The target was an HPr family phosphocarrier protein from Eubacteriales.

Target sequence (residues written without a prefix): MVSKEFTINNELGLHMRPASLLSQMAAKYQSNITVKYNGKDFNCKSVMLLMTALIKKGSEIELVCDGPDEAEALEALSAFIDSGMGD

Starting antibody Fv (heavy chain H: and light chain L:, each numbered sequentially): VH: EVQLVQSGAEVKKPGDSLKISCKGSGYTFTDYWIGWVRQKPGKGLEWMGIIYPDTSETRYSPSSLGQVSISVDKSISTAYLQWSSLKASDTAMYYCARLSERRGGIYIYPVYGYWGQGTLVTVSS VL: QSVLTQPPSVSAAPGQKVTISCSGSNSNIVMFGASWYQQLPETAPKLLIYENSKRPSGIPDRFSGSKSGTSATLGITGLQTGDEADYYCGTWDAKLAAQVFGTGTKVTVL

Predicted structure:
């Protein structure tokens, strides 16, 4: 199990477009991938669940990867989040 | 058997318009992204853009944006690459290529399993 | 300049091994991995490797791929004269919002 914390800098937060791309990337990995926000866990592989989190600009999240490819998943997804997720 | 068959070679002058084609067969045309890749003489491969035929959602490379138009006619399973005004620097081999995976959102994992034979475009005075 | 950099050429005798590097960055190889393409003289490119190390049907296992950090590598063992070609890596780049190909490597069989 590996994890990293992020501040979301997207102007509209984790809206449909970044959420969709992030979930599609997460779906490529066998590991369980969870976004932790405000004491709740959201499946990163589900765009619908990510949208329910209502993650806004300035929100702090934790990305948790747990499984056989956890290190690679965290590295790739962390770089994508830091890049602005296509915004 | 998946096939991408491209239109024939073109010899043009600077300022000419041109539309080249790529006809897909052996699969459901609307289910797969089609990309365009150019190769200038003696140079490597350069991605130009990609289109999803079902929705016509299109993405261009920075160097191609505003320079070419990518389109489809899904009634005849054909993708197009079009210039309104060719330049000598447009001289290249142009390939169409289909992504291997059947999905609307897969363009960020560009895996081209199928390629057309190429269309040579020569633009000279 | 080039987003994905490869050596311009490599060469070896028949039966030997060559490796081809593809040097990328956090905005491409790290995020999306790599695919590899073979372009035989005067032909269209052909997919050799996808998702870093997977081979499509019909590609022999003497072609292999791997990824480490910002780099991808293509390996060719048992080199044959039919392997003389240009080889390109490819991926998506999140900064450019574009698909990118490497600079290409010419393999020569001595």
């Amino acid at each position: 199990m590996v994890s990293k914390e992020f501040t979301i800098n997207n102007e509209l937060g984790l809206h449909m477009r970044p959420a969709s791309l992030l979930s599609q990337m997460a779906a490529k990995y066998q590991s369980n991938i969870t976004v932790k926000y405000n004491g709740k866990d959201f499946n990163c592989k589900s765009v619908m669940l990510l949208m329910t989190a209502l993650i806004k600009k300035g929100s702090e999240i934790e990305l948790v990867c747990d499984g056989p490819d956890e290190a690679e998943a965290l590295e790739a997804l962390s770089a994508f989040i830091d890049s602005g997720m296509g915004d | 058997e998946v096939q991408l068959v491209q239109s024939g070679a073109e010899v043009k002058k600077p300022g000419d318009s041109l539309k080249i084609s790529c006809k897909g067969s052996g699969y459901t045309f609307t289910d797969y992204w089609i990309g365009w890749v150019r190769q200038k003489p003696g140079k490597g491969l350069e991605w130009m853009g990609i289109i999803y035929p079902d929705t016509s959602e299109t993405r261009y490379s920075p160097s191609s944006l505003g320079q070419v138009s990518i389109s489809v006619d899904k009634s005849i399973s054909t993708a197009y690459l079009q210039w309104s005004s060719l330049k000598a620097s447009d001289t290249a081999m142009y390939y169409c290529a289909r992504l291997s995976e059947r999905r609307g959102g897969i363009y960020i994992y560009p895996v081209y399993g199928y390629w057309g034979q190429g269309t040579l475009v020569t633009v000279s005075s | 300049q080039s987003v994905l950099t490869q050596p311009p050429s490599v060469s070896a005798a028949p039966g030997q091994k060559v490796t081809i590097s593809c040097s990328g960055s956090n905005s491409n190889i790290v995020m999306f991995g790599a695919s590899w393409y073979q372009q035989l003289p005067e032909t269209a490119p052909k997919l050799l490797i996808y998702e870093n190390s997977k081979r499509p049907s019909g590609i022999p296992d003497r072609f292999s791929g791997s990824k480490s950090g910002t780099s991808a590598t293509l390996g060719i063992t048992g080199l044959q004269t039919g392997d003389e070609a240009d080889y390109y890596c490819g991926t998506w780049d999140a900064k450019l919002a574009a698909q990118v190909f490497g600079t290409g490597t010419k393999v020569t069989v001595l």

All structures and binding outcomes described here came from a predictive model, not from experiment.

The first variant combined H:R59E in CDR-H2 with H:E101Y in CDR-H3. H:R59 lay near the like-charged R17 of the target, and H:E101 formed a salt bridge with K28. The pair was predicted to destabilize the complex, and no reliable pose emerged. Losing the salt bridge may have outweighed any relief of repulsion.

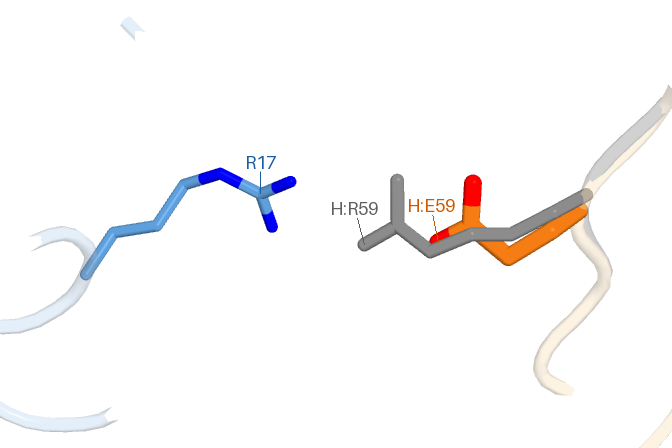
H:R59E near R17, overlaid on the earlier pose, with the old side chain gray, the new one orange and target residues blue. In every panel, a dashed line is a polar contact in that particular model; the text follows the consensus of the predictions, so the two can differ.

L:A94V and L:A97K altered CDR-L3, where L:A94 grazed S83 and L:A97 had no lasting contact. The variant performed about as well in silico as the starting design, which remained the running best. L:V94 packed against F80 and S83, and L:K97 brushed G86 and D87, but these contacts brought no evident net gain.

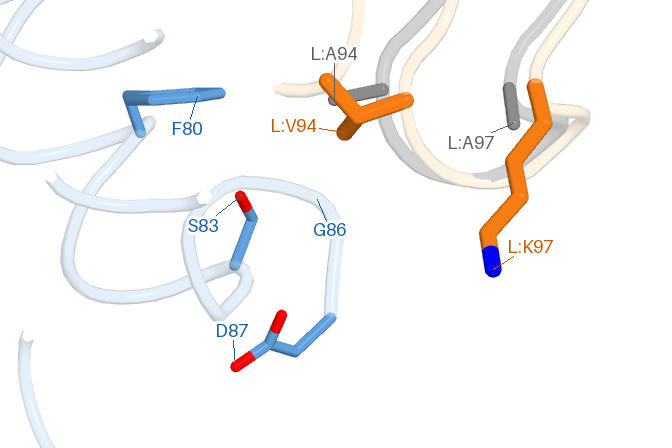
L:A94V and L:A97K with target residues F80, S83, G86 and D87.

Next came H:G105R in CDR-H3 and L:N26L in CDR-L1, at residues that lightly touched Q24 and A79, respectively. By the model, this variant was less likely to bind, and its placement was uncertain. Replacing glycine may have restricted the loop, although either mutation could have been responsible.

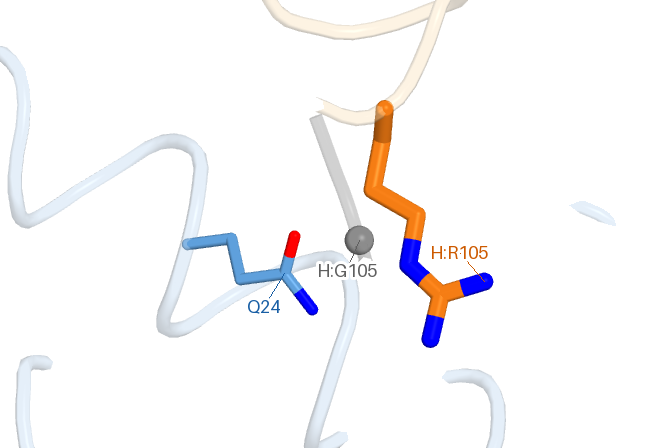
H:G105R beside target residue Q24.

H:R103H changed a CDR-H3 residue that made no consistent contact with the target. The mutation was computed to be unfavorable and left no dependable pose. The contacts offered no explanation.

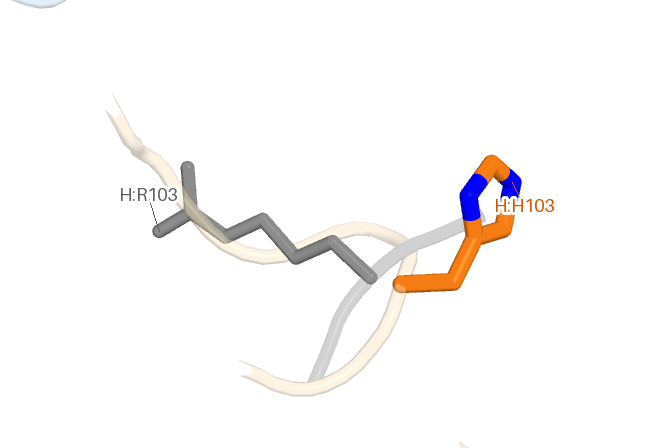
H:R103H overlaid on the earlier pose, with no target residue near enough to show.

H:Y107H in CDR-H3 was paired with L:E51L in CDR-L2. The tyrosine skimmed R17 and L21, while the glutamate just reached K28. The variant underperformed in silico and could not be placed with confidence. Removing a negative charge near the lysine was one plausible cost.

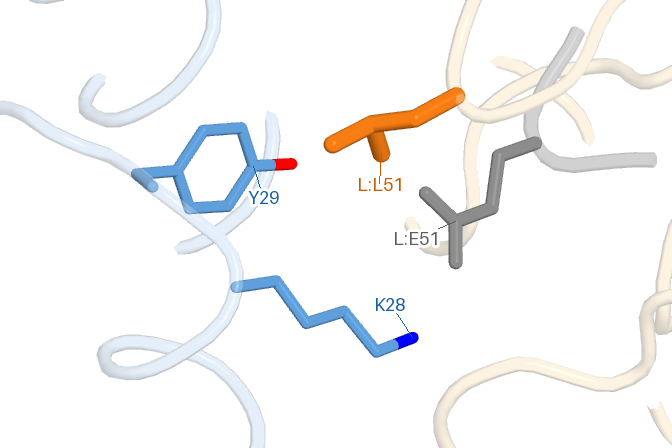
L:E51L with target residues K28 and Y29.

H:I106V and H:Y109L both shortened CDR-H3 side chains. H:I106 had marginal contact with Q24 and K28, whereas H:Y109 rested against M25 and K28. Together they were predicted to destabilize the complex severely, and no clear binding mode remained. The smaller residues probably covered this target helix less well.

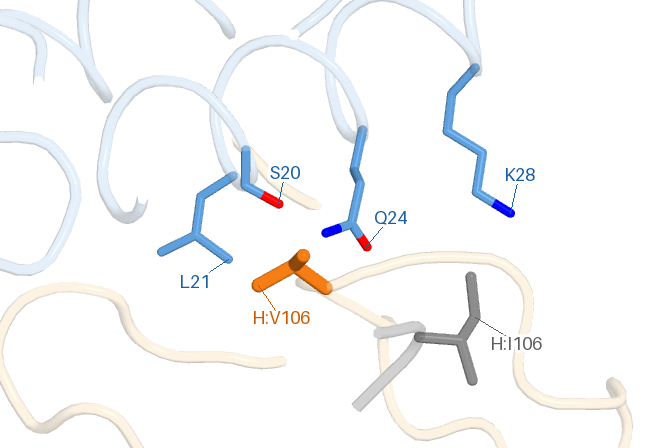
H:I106V overlaid on the earlier pose, with S20, L21, Q24 and K28.

L:A97K returned, now with L:W92Y, also in CDR-L3. Neither original residue held a steady contact with the target. This variant outperformed the starting design in silico and became the running best. L:Y92 still made no regular contact, but L:K97 packed against G86. A lysine might suit the acidic end of the target chain, yet the earlier variant containing it had gained nothing, so the credit could not be assigned.

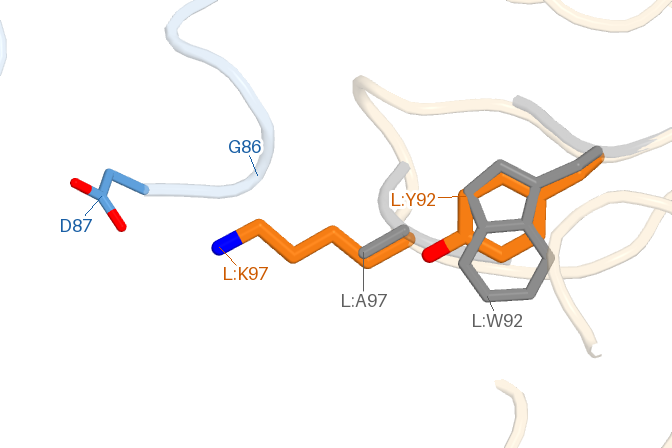
L:A97K and L:W92Y with target residues G86 and D87.

H:Y109L was then tested alone, removing the ring that lay on M25 and K28. It was computed to be unfavorable. The leucine only grazed K28, and the interface shifted: H:I106 and H:Y107 gained packing on L21, and H:Y107 on F80, while L:F32 lost F80 and L:E51 lost a salt bridge it had formed with K28. The tyrosine apparently helped hold neighboring contacts in place.

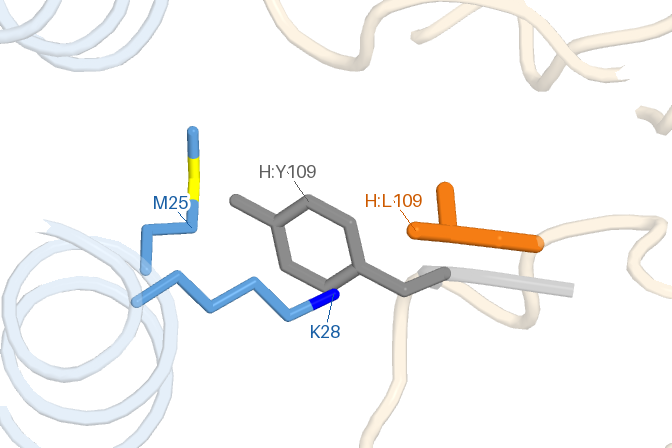
H:Y109L with target residues M25 and K28.

H:E101D shortened the glutamate that paired with K28, and L:K97H replaced the lysine lying against G86. The model rated the variant less likely to bind. L:H97 still packed on G86 and H:Y107 gained a hydrogen bond to R17, but H:D101 had no stable contact. Aspartate, one methylene shorter, probably could not reach K28.

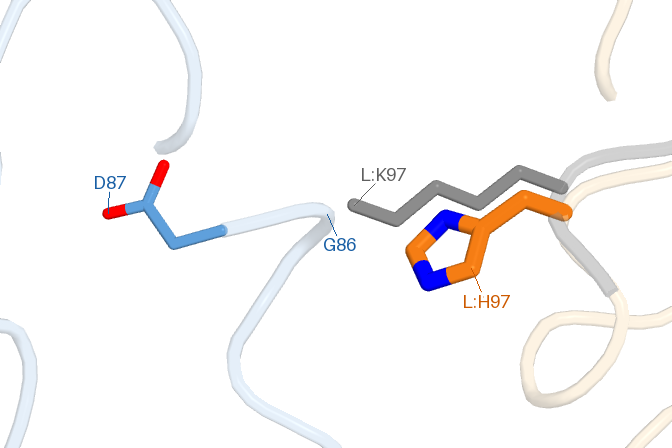
L:K97H with target residues G86 and D87.

L:V30H and L:M31F put rings into CDR-L1, where L:V30 packed against E75 and L:M31 against A79 and F80. The variant underperformed badly in silico, with no trustworthy pose. Bulky, rigid side chains may not have fitted so close to the target helix.

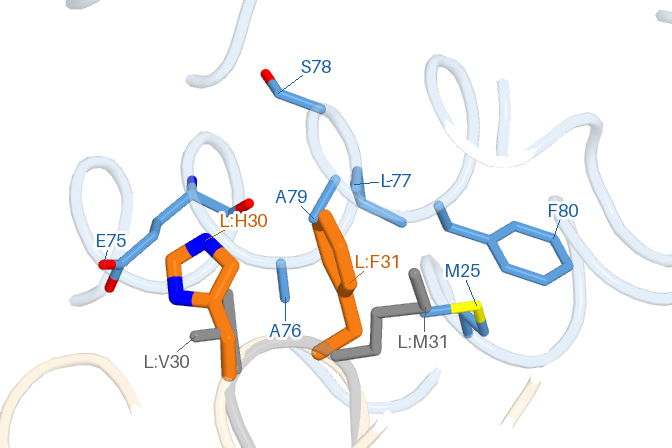
L:M31F and L:V30H overlaid on the earlier pose, with M25 and target residues E75 through F80.

Another variant joined H:I108Y, at the CDR-H3 residue resting on L21, with L:M31V, at the contact with A79 and F80. It was computed to be highly unfavorable, and the model could not settle on a pose. Tyrosine might have crowded L21, or the branched valine might have fitted poorly against the helix.

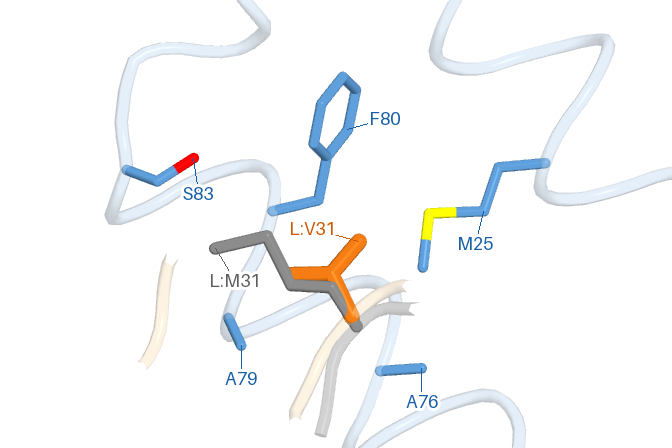
L:M31V with target residues M25, A76, A79, F80 and S83.

H:R103H, at a position without steady contact, was combined with L:M31A, which trimmed the methionine lying on A79 and F80. The pair was predicted to stabilize the complex and was carried into the running best. H:H103 stayed uninvolved, and L:A31 kept both contacts. New packing appeared between H:I108 and M25, L:V30 and A79, and L:K97 and D87. The small alanine may have let the surfaces sit closer. It was the likelier contributor, since H:R103H alone had fared worse on the starting design, but it was never isolated.

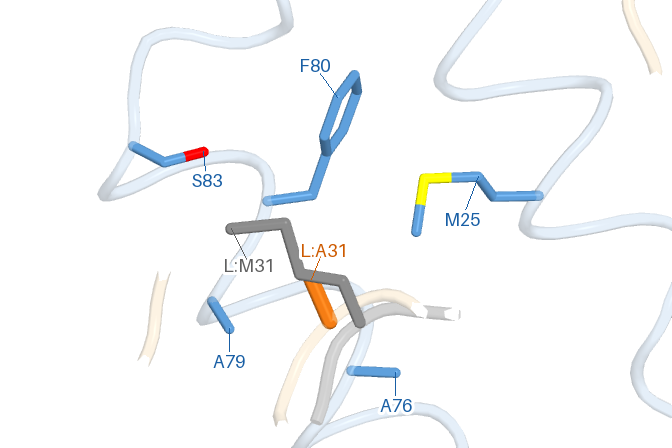
L:M31A with target residues M25, A76, A79, F80 and S83.

H:G105L and L:A31P followed, replacing the glycine that brushed Q24 and the alanine against A79 and F80. This variant underperformed the running best in silico. H:L105 packed on L21 and Q24, and L:P31 retained the alanine's partners, so the contacts did not explain the decline. Both mutations restricted backbone freedom, which may have strained the loops.

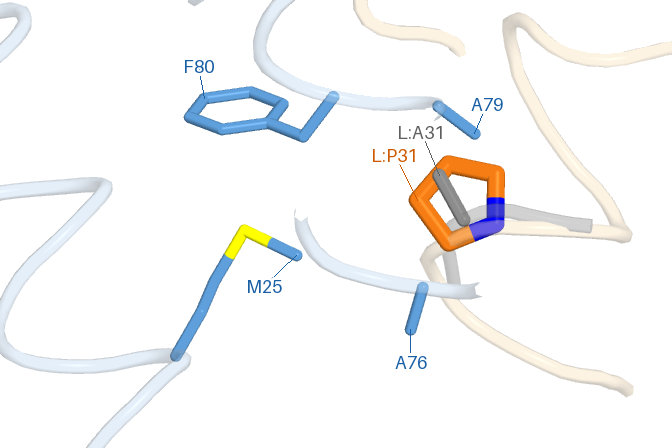
L:A31P with target residues M25, A76, A79 and F80.

L:A94V was tried by itself, at an alanine that by then packed against F80. By the model, the variant was far more likely to bind, and it became the running best. The valine contacted both F80 and M85, although H:I108 lost M25, and L:K97 lost its packing on G86 and a hydrogen bond to the D87 backbone. Better filling of a hydrophobic patch probably outweighed these losses. In the earlier, neutral variant, this valine had not packed on M85, suggesting that its value depended on the intervening mutations.

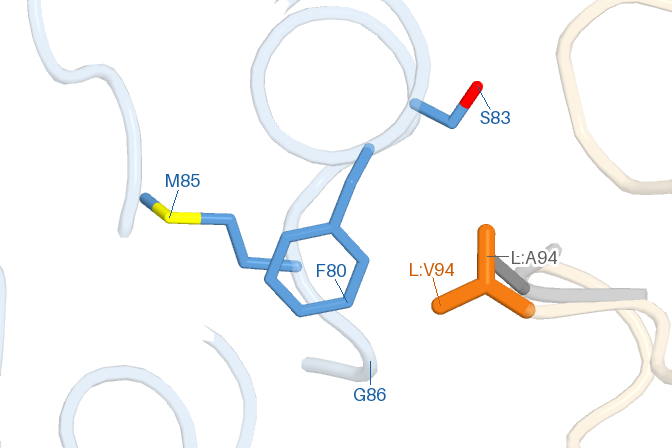
L:A94V with target residues F80, S83, M85 and G86.

L:F32P replaced the CDR-L1 phenylalanine that spanned M25 and F80. The mutation was predicted to destabilize the complex greatly, and no credible pose was found. Proline probably could not bridge these hydrophobic residues and may also have distorted the loop.

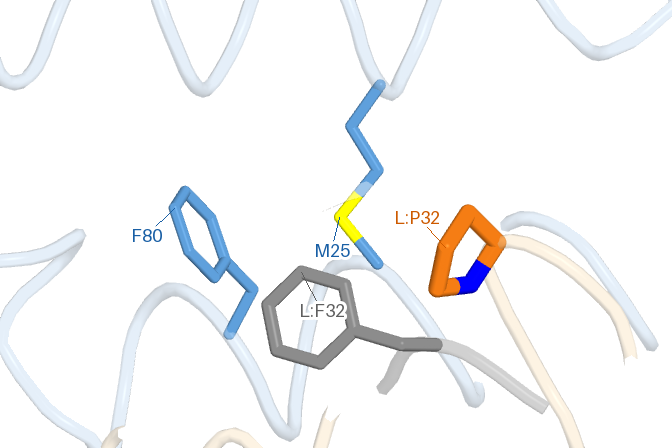
L:F32P with target residues M25 and F80.

L:F32Y added a hydroxyl to the same ring against M25 and F80. It was computed to be strongly unfavorable, leaving the binding mode unresolved. The site seemed to need a snug, nonpolar ring, with neither room nor a polar partner for the hydroxyl.

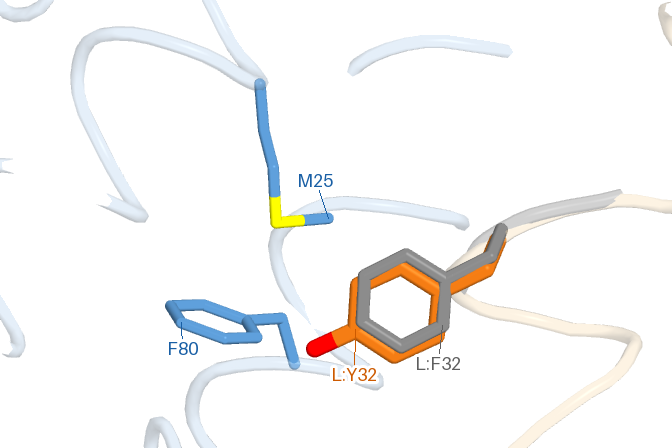
L:F32Y overlaid on the earlier pose, with M25 and F80.

H:Y109W and L:E51W replaced the tyrosine on M25 and K28 and the glutamate salt-bridged to K28. The variant fell far behind the running best in silico. H:W109 packed on Q24 and M25, while L:W51 lay against K28 without balancing its charge. Extra aromatic surface apparently did not make up for the lost ion pair, though the two mutations were not separated.

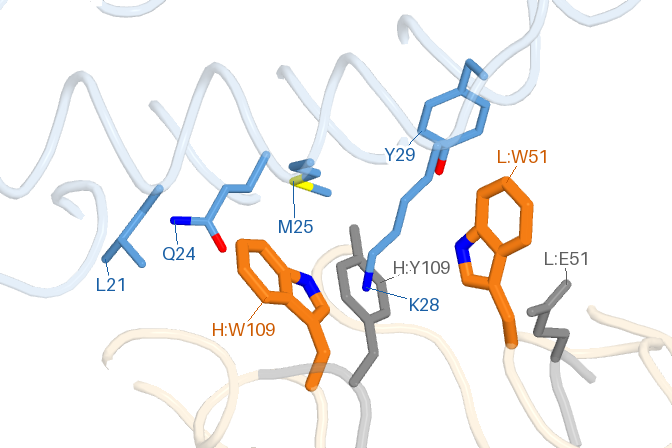
H:Y109W and L:E51W with target residues L21, Q24, M25, K28 and Y29.

The best design overall carried H:R103H, L:M31A, L:W92Y, L:A94V and L:A97K. It had a confidently modelled interface and was predicted to be far more likely to bind than the starting Fv.

Final sequence: VH: EVQLVQSGAEVKKPGDSLKISCKGSGYTFTDYWIGWVRQKPGKGLEWMGIIYPDTSETRYSPSSLGQVSISVDKSISTAYLQWSSLKASDTAMYYCARLSERHGGIYIYPVYGYWGQGTLVTVSS VL: QSVLTQPPSVSAAPGQKVTISCSGSNSNIVAFGASWYQQLPETAPKLLIYENSKRPSGIPDRFSGSKSGTSATLGITGLQTGDEADYYCGTYDVKLKAQVFGTGTKVTVL

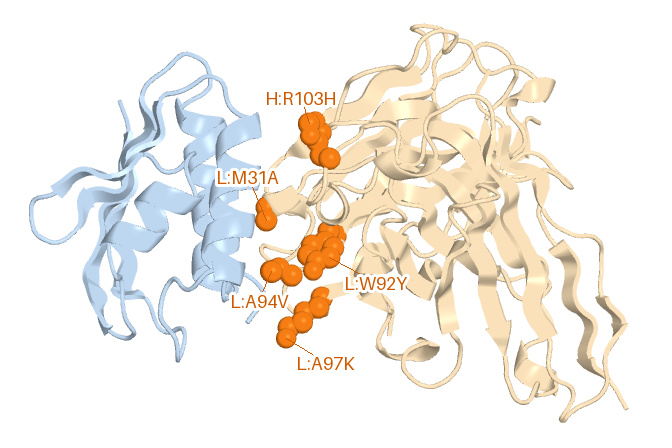
The final complex, with the target pale blue, the binder pale orange and the side chains that differ from the start as orange spheres.

The predictions favored close, nonpolar packing over the target's L21, M25, A79, F80 and M85. Phenylalanine at L:32 spanned M25 and F80, tyrosine at H:109 covered M25 and K28, and isoleucine at H:108 met L21. Small side chains at L:30 and L:31 suited the helix bearing E75, A79 and F80, while valine at L:94 extended the packing to M85. L:N26 and L:K95 added contacts with A79 and S83.

K28 appeared to want a glutamate partner, supplied in the final model by L:E51, and every variant that changed this residue or H:E101 fared worse. The like-charge pairing of H:R59 with R17 remained, its reversal never having been tested alone. The predictions argued against tyrosine or proline at L:32 and leucine at H:109 and, less conclusively, against rings at L:30, L:31 and H:108 or replacement of H:G105. Overall, they favored a precise fit around F80 over added bulk.